# Reading an antibody interface with stage V sporulation protein S

The target, bacterial stage V sporulation protein S: MEVLRVASSSNPKSVAGAIAAVLEQDKQVELLAVGAGAVNQAVKSIAVTRGYVAPKGIELLTMIAFAKIEIDGNEKTAIKFLVEAR

The starting antibody Fv: VH: EVQLVESGGGVVQPGRSLRLSCAASGFSIGFRALHWVRQAPGKGPEWVAVIHHDENEKHSADSVKGRFTISRDNSFNTLYLQMNSLGPEDTAVYYCARFLWEDDVIILSSNGVFWGQGTLVTVSS VL: QSVLTQPPSVSGAPGQRVTISCTGSSSNIGAGQSVHWYQQLPGRAPKLLIFDNYRRPSGVPDRFSGSKSGTSASLAITGLQTEDEAYYYCQSYDKKEKRTVFGGGTKVTVL

Predicted complex (target, then binder):
């Protein structure tokens, strides 16, 4: 499964392109976001992705959970978005 | 399996033009940023240009700006580099590449980076 | 010139540990941007060795490791083997220039 780390500075269109590219090869992709700004960009990115995949008849379902990840040797709590193509 | 195969290199005189192609297989180029990176003999890699999934978003290094144009044709899954006004400083192996990241987004996958095998461009008189 | 600075060469005997530094600036590594490492054998394209500072791709031995601190990153090779003789490049993203940036490369020589 592919995992994307989204930042508060991430461009939602760029993230959406990455999501759509992964979903060409796999039914699922995971987004990880640390902090409110990154969460906002992740949500926007999923919304943009719907427009990219809708012409192909693909719908997206998203499950949201907490996750712990390591950044620069430090454990951080992230929000995980599991995006599934249907 | 993902593959990137460059072609179109050769020996040319200064001032001439070449067009490089990069045939992609195993993924659709329409959703990923693709790069040209060159490596002069005995030197490290130098980024040349990028084209994002939105064809209106492309950028090139200052050293080639105005002379090189990156483009793609999604129906043939092929990336191009049009190189005009070539000089000796443009002599290098040219690679097309797909990286793990799209701007600040990091793809945390062990198999996300691909380079082609490269095509040699030699500019000499 | 390369944006990221690496030593031109390092060497070690088989079994030893060598390290390769990669020094950037406040607009790339110092801005929190990830560092990636490539191994390049003569006549071959670069191969991903380490990504996102310390992560190893499948098939890369655990004797390769990476770290990042401040404006610099480091690649370590422990248990040095003759097949490790190659060029090694670091790569990052520059937020000011909005582009990928590379190191000039380090030749590892196995004595």
């Amino acid at each position: 499964m592919e995992v994307l780390r989204v930042a508060s500075s991430s461009n939602p269109k760029s993230v959406a392109g990455a999501i759509a590219a992964v979903l060409e090869q796999d039914k699922q992709v995971e987004l990880l976001a640390v902090g409110a700004g990154a969460v906002n960009q992740a949500v926007k990115s999923i919304a943009v992705t719907r427009g990219y995949v809708a012409p192909k008849g693909i719908e997206l379902l998203t499950m949201i959970a907490f996750a712990k990840i390591e950044i620069d040797g430090n454990e951080k709590t992230a929000i995980k978005f599991l995006v599934e193509a249907r | 399996e993902v593959q990137l195969v460059e072609s179109g290199g050769g020996v040319v005189q200064p001032g001439r033009s070449l067009r490089l192609s990069c045939a992609a297989s195993g993924f659709s180029i329409g959703f990923r940023a693709l790069h040209w990176v060159r490596q002069a003999p005995g030197k490290g890699p130098e980024w040349v240009a990028v084209i994002h999934h939105d064809e209106n978003e492309k950028h090139s290094a200052d050293s080639v700006k105005g002379r090189f144009t990156i483009s793609r044709d999604n129906s043939f899954n092929t990336l191009y580099l049009q190189m005009n006004s070539l000089g000796p400083e443009d002599t290098a192996v040219y690679y097309c590449a797909r990286f793990l990241w799209e701007d600040d987004v990091i793809i945390l996958s062990s198999n996300g980076v691909f380079w082609g095998q490269g095509t040699l461009v030699t500019v000499s008189s | 010139q390369s944006v990221l600075t690496q030593p031109p060469s390092v060497s070690g005997a088989p079994g030893q540990r060598v390290t390769i530094s990669c020094t950037g600036s406040s607009s790339n590594i110092g801005a929190g941007q990830s560092v990636h490492w490539y191994q390049q054998l003569p006549g071959r394209a670069p191969k991903l060795l380490i990504f996102d500072n310390y992560r190893r791709p499948s098939g890369v031995p655990d004797r390769f490791s990476g770290s990042k601190s401040g404006t610099s990153a480091s690649l370590a090779i422990t248990g040095l083997q003759t097949e490790d003789e190659a060029y090694y490049y670091c790569q990052s993203y520059d937020k000011k220039e909005k582009r990928t940036v590379f190191g000039g490369g380090t030749k590892v020589t196995v004595l």

Numbering runs sequentially along each chain, and antibody residues are marked heavy or light. Every structure and binding change here is a computational prediction, not an observation.

On one side of the site, the heavy chain's CDR-H1 and CDR-H2 loops cover a helical face that includes target G17, A20, A21, E24 and Y52. Next to it, CDR-H3 passes target S10 and S14, then pairs backbone to backbone with the target strand from V3 to R5. The light chain meets target R5 and the stretch from E70 to D72. Each mutant is built on the current lead and compared with it, beginning with the starting antibody.

## The helical face and the paired strand

The first mutant combines heavy F31Y, heavy I106L and light K98R. Heavy F31 rests on target A20, A21, E24 and Y52, heavy I106 pairs with and lies against target R5, and light K98 has no stable contact. Predicted binding is essentially unchanged, so the current lead stays.

Heavy Y31 adds a hydrogen bond to target K56, while heavy L106 keeps the backbone pairing but loses the side-chain contact. Gains and losses may cancel.

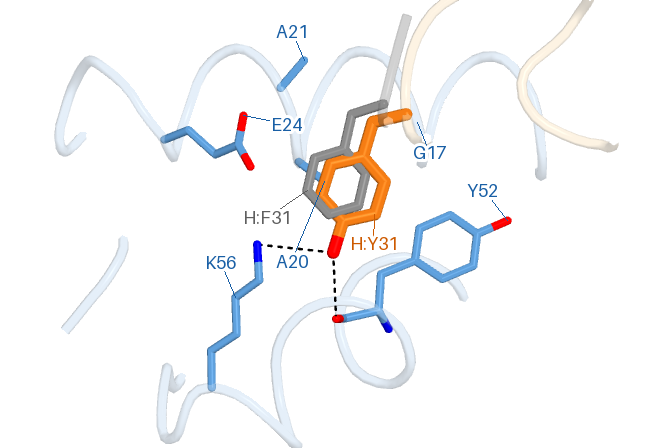
Heavy F31Y, with the old side chain in gray, the new one in orange, and target residues including A20, E24 and K56 in blue. Only one of the repeated predictions is pictured each time, with dashes for its possible hydrogen bonds; the text follows the consensus of the predictions, so the two can differ.

Next come heavy S28G, F31I and R32K. Heavy S28 hydrogen-bonds to target E24, heavy F31 covers the helical face, and heavy R32 leans on target A21. This mutant is predicted to bind more weakly and is dropped.

Heavy G28 loses the hydrogen bonding, heavy I31 reaches only target A20 and Y52, and heavy K32 shifts to target G17. Nearby hydrogen bonds from heavy G26 and H53 also vanish, suggesting that the loops sit less snugly.

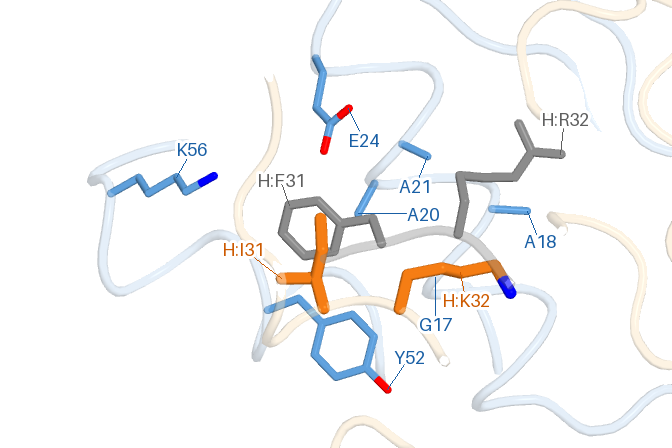
Heavy F31I and R32K beside target G17, A20, A21 and Y52.

Heavy F31Y and I106L return, now with heavy I107M. The old residues touch the helical face, target R5 and target L4, respectively. Predicted binding is stronger, and this mutant becomes the current lead.

Heavy Y31 hydrogen-bonds to target K56 and the backbone of target Y52, while heavy L106 and M107 keep their predecessors' partners. Comparison with the first mutant points to methionine, whose flexible chain may fit target L4 better, although light K98R also differs between them.

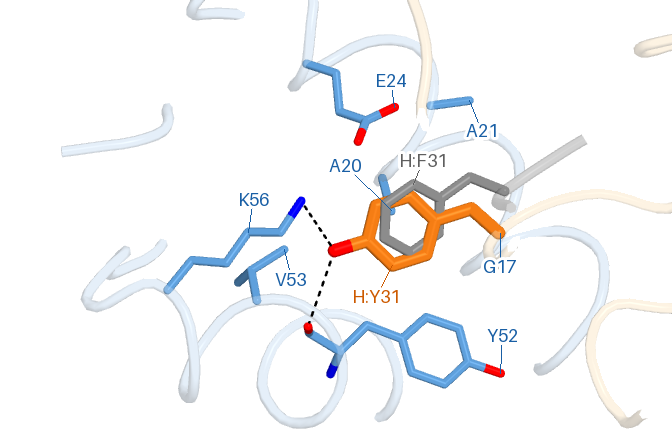
Heavy F31Y with target A20, E24, Y52 and K56.

## Around target E2, R5 and S14

Light D52I and R55S remove two charges near target R5: light D52 forms a salt bridge with it, and light R55 puts a positive charge close by. The mutant is predicted to bind more weakly and is set aside.

Neither new residue holds a contact. Losing the salt bridge probably costs more than relieving the repulsion returns.

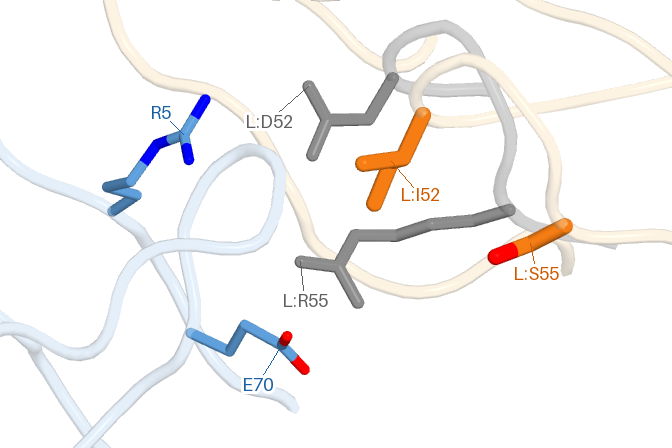
Light R55S and D52I near target R5 and E70.

Another mutant joins heavy S109D to light D52N and N53S. Heavy S109 hydrogen-bonds to target E2, light D52 pairs with target R5, and light N53 grazes target D72. Predicted binding is much weaker, and the current lead stands.

The modelled arrangement is too uncertain for contacts to be read. Chemistry suggests two liabilities: an acid placed beside target E2, and an acid removed from beside target R5.

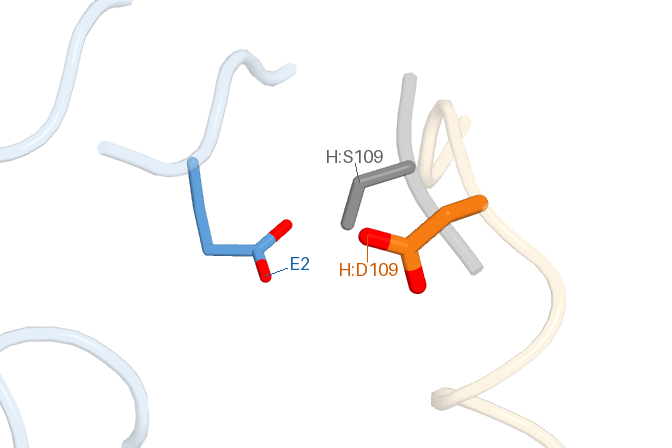
Heavy S109D and target E2.

Heavy L100F and D104F put aromatic rings into CDR-H3. Heavy L100 touches target A18, and heavy D104 hydrogen-bonds to target S9 and, through its backbone, S10. With weaker predicted binding, the pair is not kept.

Heavy F100 finds no lasting partner, and heavy F104 only brushes target R5. The rings may be too bulky to sit where the old side chains do.

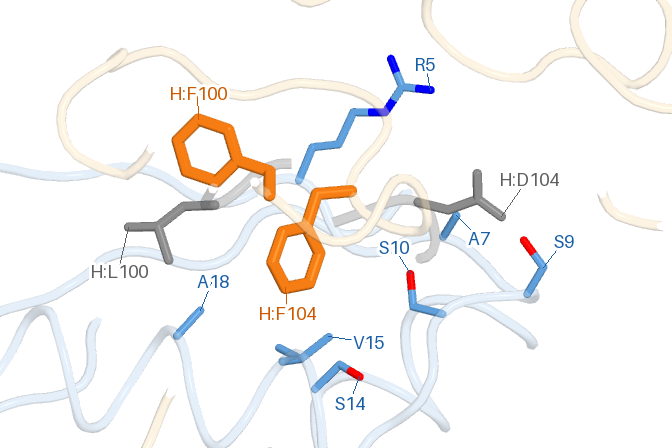
Heavy D104F and L100F with target R5, S9, S10 and A18.

Heavy Y31R and S109D are then combined with light Y54F. Heavy Y31 lies on the helical face, heavy S109 bonds to target E2, and light Y54 skims target E70 and D72. This mutant is predicted to bind far more weakly and is discarded.

No reliable placement emerges. Heavy S109D is shared with the earlier unresolved mutant, which makes it suspect, but losing the ring at heavy 31 could matter too.

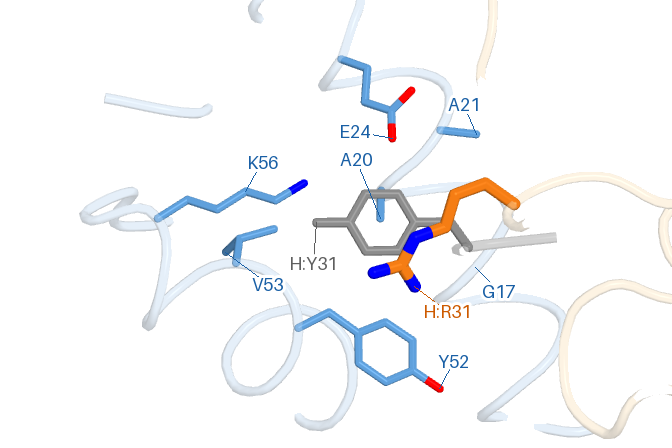
Heavy Y31R with target A20, E24, Y52 and K56.

The next swaps are heavy E102R, heavy D103E and light Y54W. Heavy D103 sits against target S14 and hydrogen-bonds to it, whereas heavy E102 only grazes that serine and light Y54 skims target E70 and D72. Predicted binding is weaker, so none carries forward.

Light W54 settles against target E70, but heavy E103 loses its hold and heavy D104 loses its bond to target S9. Since glutamate preserves the charge, side-chain length may be what matters at heavy 103.

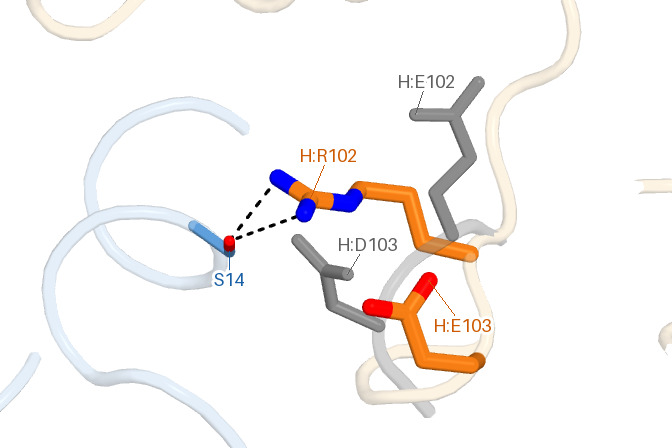
Heavy D103E and E102R beside target S14.

## Side chains along the strand and helices

Heavy Y31F and L108M arrive with light N53G. Heavy Y31 hydrogen-bonds to target Y52 and K56, heavy L108 pairs with and rests on target V3, and light N53 brushes target D72. Predicted binding is about the same, leaving the current lead in place.

Heavy F31 covers the helical face without those hydrogen bonds, and heavy M108 extends to target R5 and I69. The ring at heavy 31 seems more important than its hydroxyl.

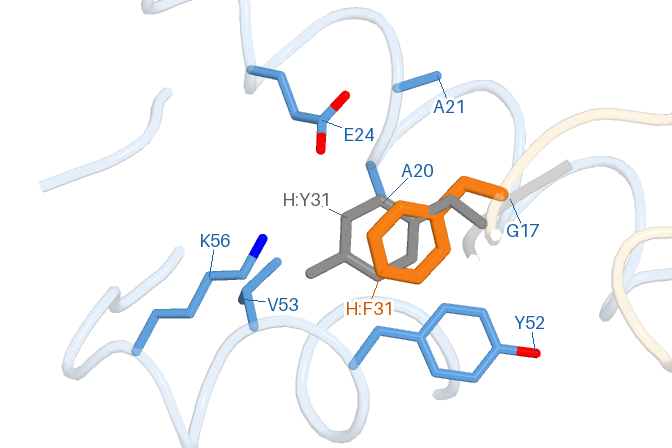
Heavy Y31F against target G17, A20, A21, E24 and Y52.

Now heavy D104G and M107F accompany light K98R. Heavy D104 bonds to target S9 and S10, heavy M107 touches target L4, and light K98 has no regular partner. The mutant is predicted to bind much more tightly and becomes the current lead.

Heavy F107 spans target E2, L4 and A18, bridging strand and helix. Heavy G104 keeps the backbone bond to target S10, while heavy D103 gains backbone and side-chain hydrogen bonds to target N11. Light R98 still makes no stable contact. The ring plausibly fills space better while glycine lets the loop settle, but their contributions cannot be separated.

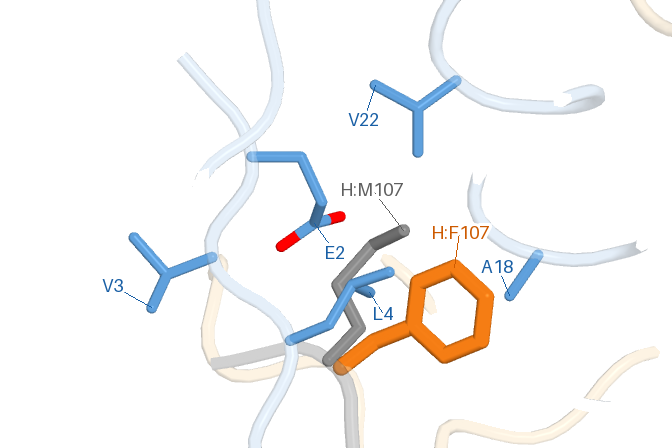
Heavy M107F among target E2, L4, A18 and V22.

Heavy Y31F, D103P and F107Y follow. Heavy Y31 covers the helical face, heavy D103 bonds to target N11 and S14, and heavy F107 lies across target E2, L4 and A18. Predicted binding is much weaker, and the swaps are dropped.

Both new rings keep the old packing partners, but heavy P103 scarcely reaches target S14, and light S34 loses its bond to target R5. Proline lacks both a backbone NH and a polar side chain, making it a likely cause. The added hydroxyl at heavy 107 may also be unwelcome.

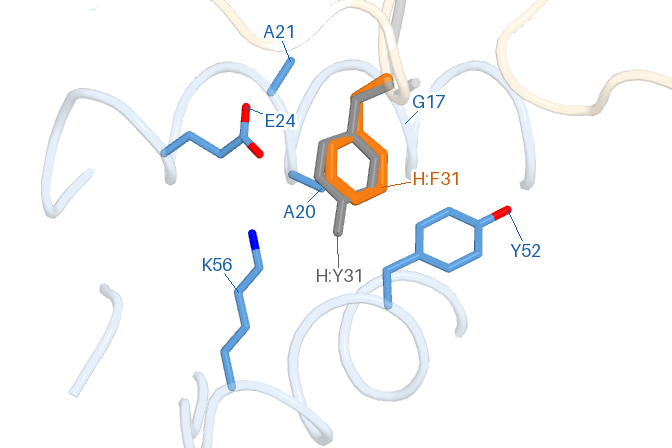
Heavy Y31F near target G17, A20, A21 and E24.

Consider heavy S28R, L108I and S109D. The serines hydrogen-bond to target E24 and E2, respectively, and the leucine lies on target V3 and R5. This combination is predicted to bind far more weakly and is not retained.

Heavy I108 preserves the strand contacts, while heavy R28 touches target E24 without a hydrogen bond. Heavy D109 trades its bonds for a like-charge encounter with target E2, which also loses contact with heavy F107. Repulsion there would fit the much weaker predicted binding of every mutant carrying heavy S109D.

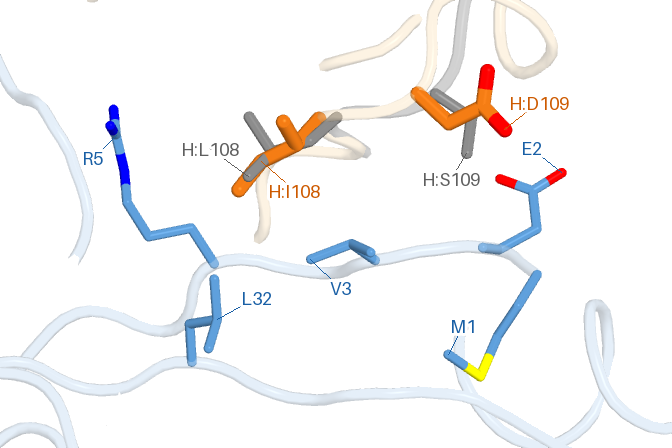
Heavy L108I and S109D alongside target E2, V3 and R5.

Heavy H53F, F107N and L108M alter both helix and strand contacts. Heavy H53 touches target G17 and hydrogen-bonds to target Y52, heavy F107 spans target E2, L4 and A18, and heavy L108 rests on target V3 and R5. Much weaker predicted binding leaves the current lead unchanged.

Heavy F53 loses the hydrogen bond. Heavy N107 bonds to target E2 but no longer reaches target A18. Heavy M108 behaves as in the earlier neutral mutant, so suspicion falls on the other two swaps.

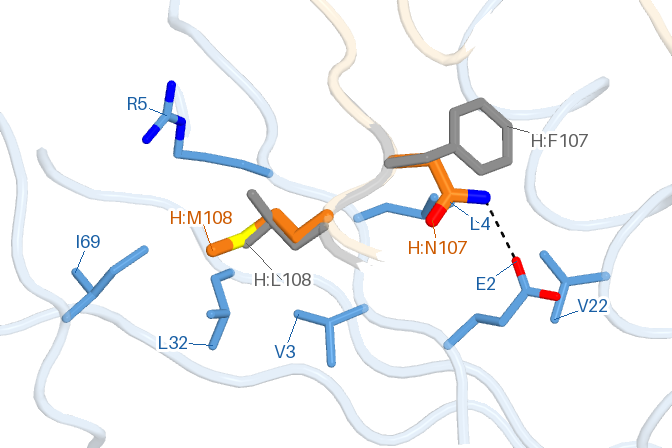
Heavy L108M and F107N with target E2, V3, L4, R5 and I69.

## The edges at target E24 and D72

Heavy S28R and Y31K bring positive charges toward target E24, replacing a serine that bonds to it and a ring that covers target G17, A20, A21 and E24. The pair is predicted to bind much more weakly and is rejected.

Heavy K31 forms a salt bridge with target E24, but approaches the positive target K56 and keeps only target A21 as a packing partner. Heavy R28 makes just a glancing contact. A salt bridge apparently cannot replace the broad cover that a ring gives these small residues.

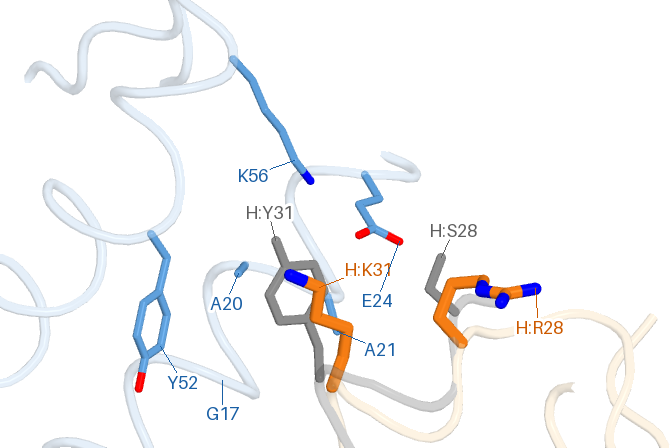
Heavy Y31K and S28R near target A21, E24 and K56.

Light N28K and G32Y change CDR-L1 residues that have no persistent contact with the target. Predicted binding is stronger, and both swaps enter the current lead.

Light Y32 lies against target I71 and makes a backbone hydrogen bond to target D72, although light N53 and Y54 lose their bonds in that region. Light K28 remains unengaged, so the added tyrosine surface is the likelier explanation.

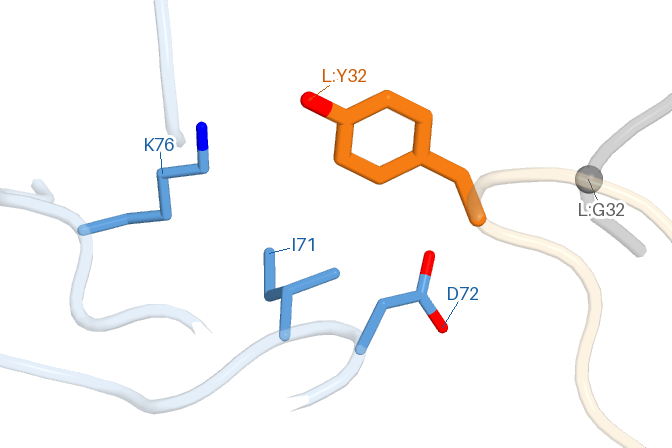
Light G32Y beside target I71, D72 and K76.

Heavy F27L and S28D alter neighbours in CDR-H1. The phenylalanine has no stable target contact, and the serine hydrogen-bonds to target E24. This mutant is predicted to bind more weakly and is not kept.

Heavy D28 puts a negative charge next to target E24 in place of the hydrogen bond. Repulsion is a reasonable explanation, though heavy F27L could also affect the loop's shape.

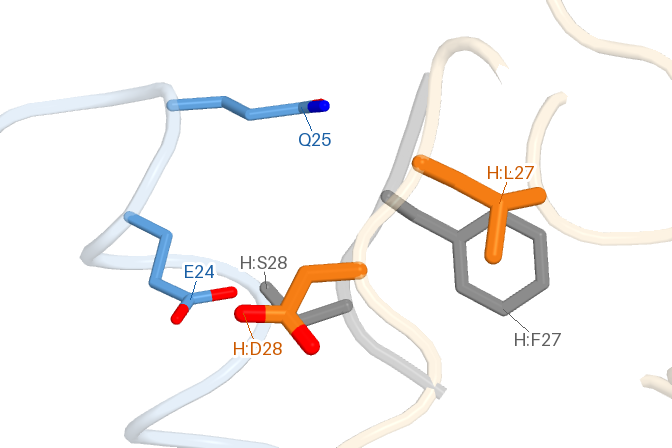
Heavy S28D and F27L near target E24 and Q25.

## What the target wants

The best design overall carries heavy F31Y, D104G, I106L and I107F with light N28K, G32Y and K98R. Its interface is modelled with confidence, and it is predicted to bind much more tightly than the starting antibody.

Its sequence: VH: EVQLVESGGGVVQPGRSLRLSCAASGFSIGYRALHWVRQAPGKGPEWVAVIHHDENEKHSADSVKGRFTISRDNSFNTLYLQMNSLGPEDTAVYYCARFLWEDGVLFLSSNGVFWGQGTLVTVSS VL: QSVLTQPPSVSGAPGQRVTISCTGSSSKIGAYQSVHWYQQLPGRAPKLLIFDNYRRPSGVPDRFSGSKSGTSASLAITGLQTEDEAYYYCQSYDKKERRTVFGGGTKVTVL

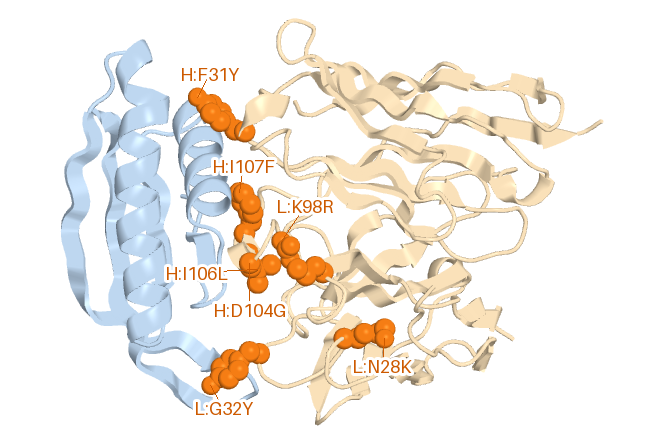
The final complex, with the target in pale blue, the antibody in pale orange and side chains that differ from the start as orange spheres.

Because swaps come in groups, preferences at single positions remain inferences. The predictions favor a hydrophobic stretch at heavy 106 to 108 paired with target V3 to R5, with phenylalanine at heavy 107 reaching across target L4 to A18. Just before it, they favor aspartate at heavy 103 for target N11 and S14, followed by a flexible glycine.

On the helical face, they favor phenylalanine or tyrosine at heavy 31 and a hydrogen-bonding histidine at heavy 53. Small, neutral serines at heavy 28 and 109 suit target E24 and E2. On the light chain, aspartate at 52 suits target R5, and tyrosine at 32 covers target I71.

The predictions argue against acids beside target E2 or E24, positive side chains in place of the heavy 31 ring, bulky rings at heavy 100 and 104, added polarity at heavy 107, and swaps that give up the polar contacts of heavy D103 or light D52.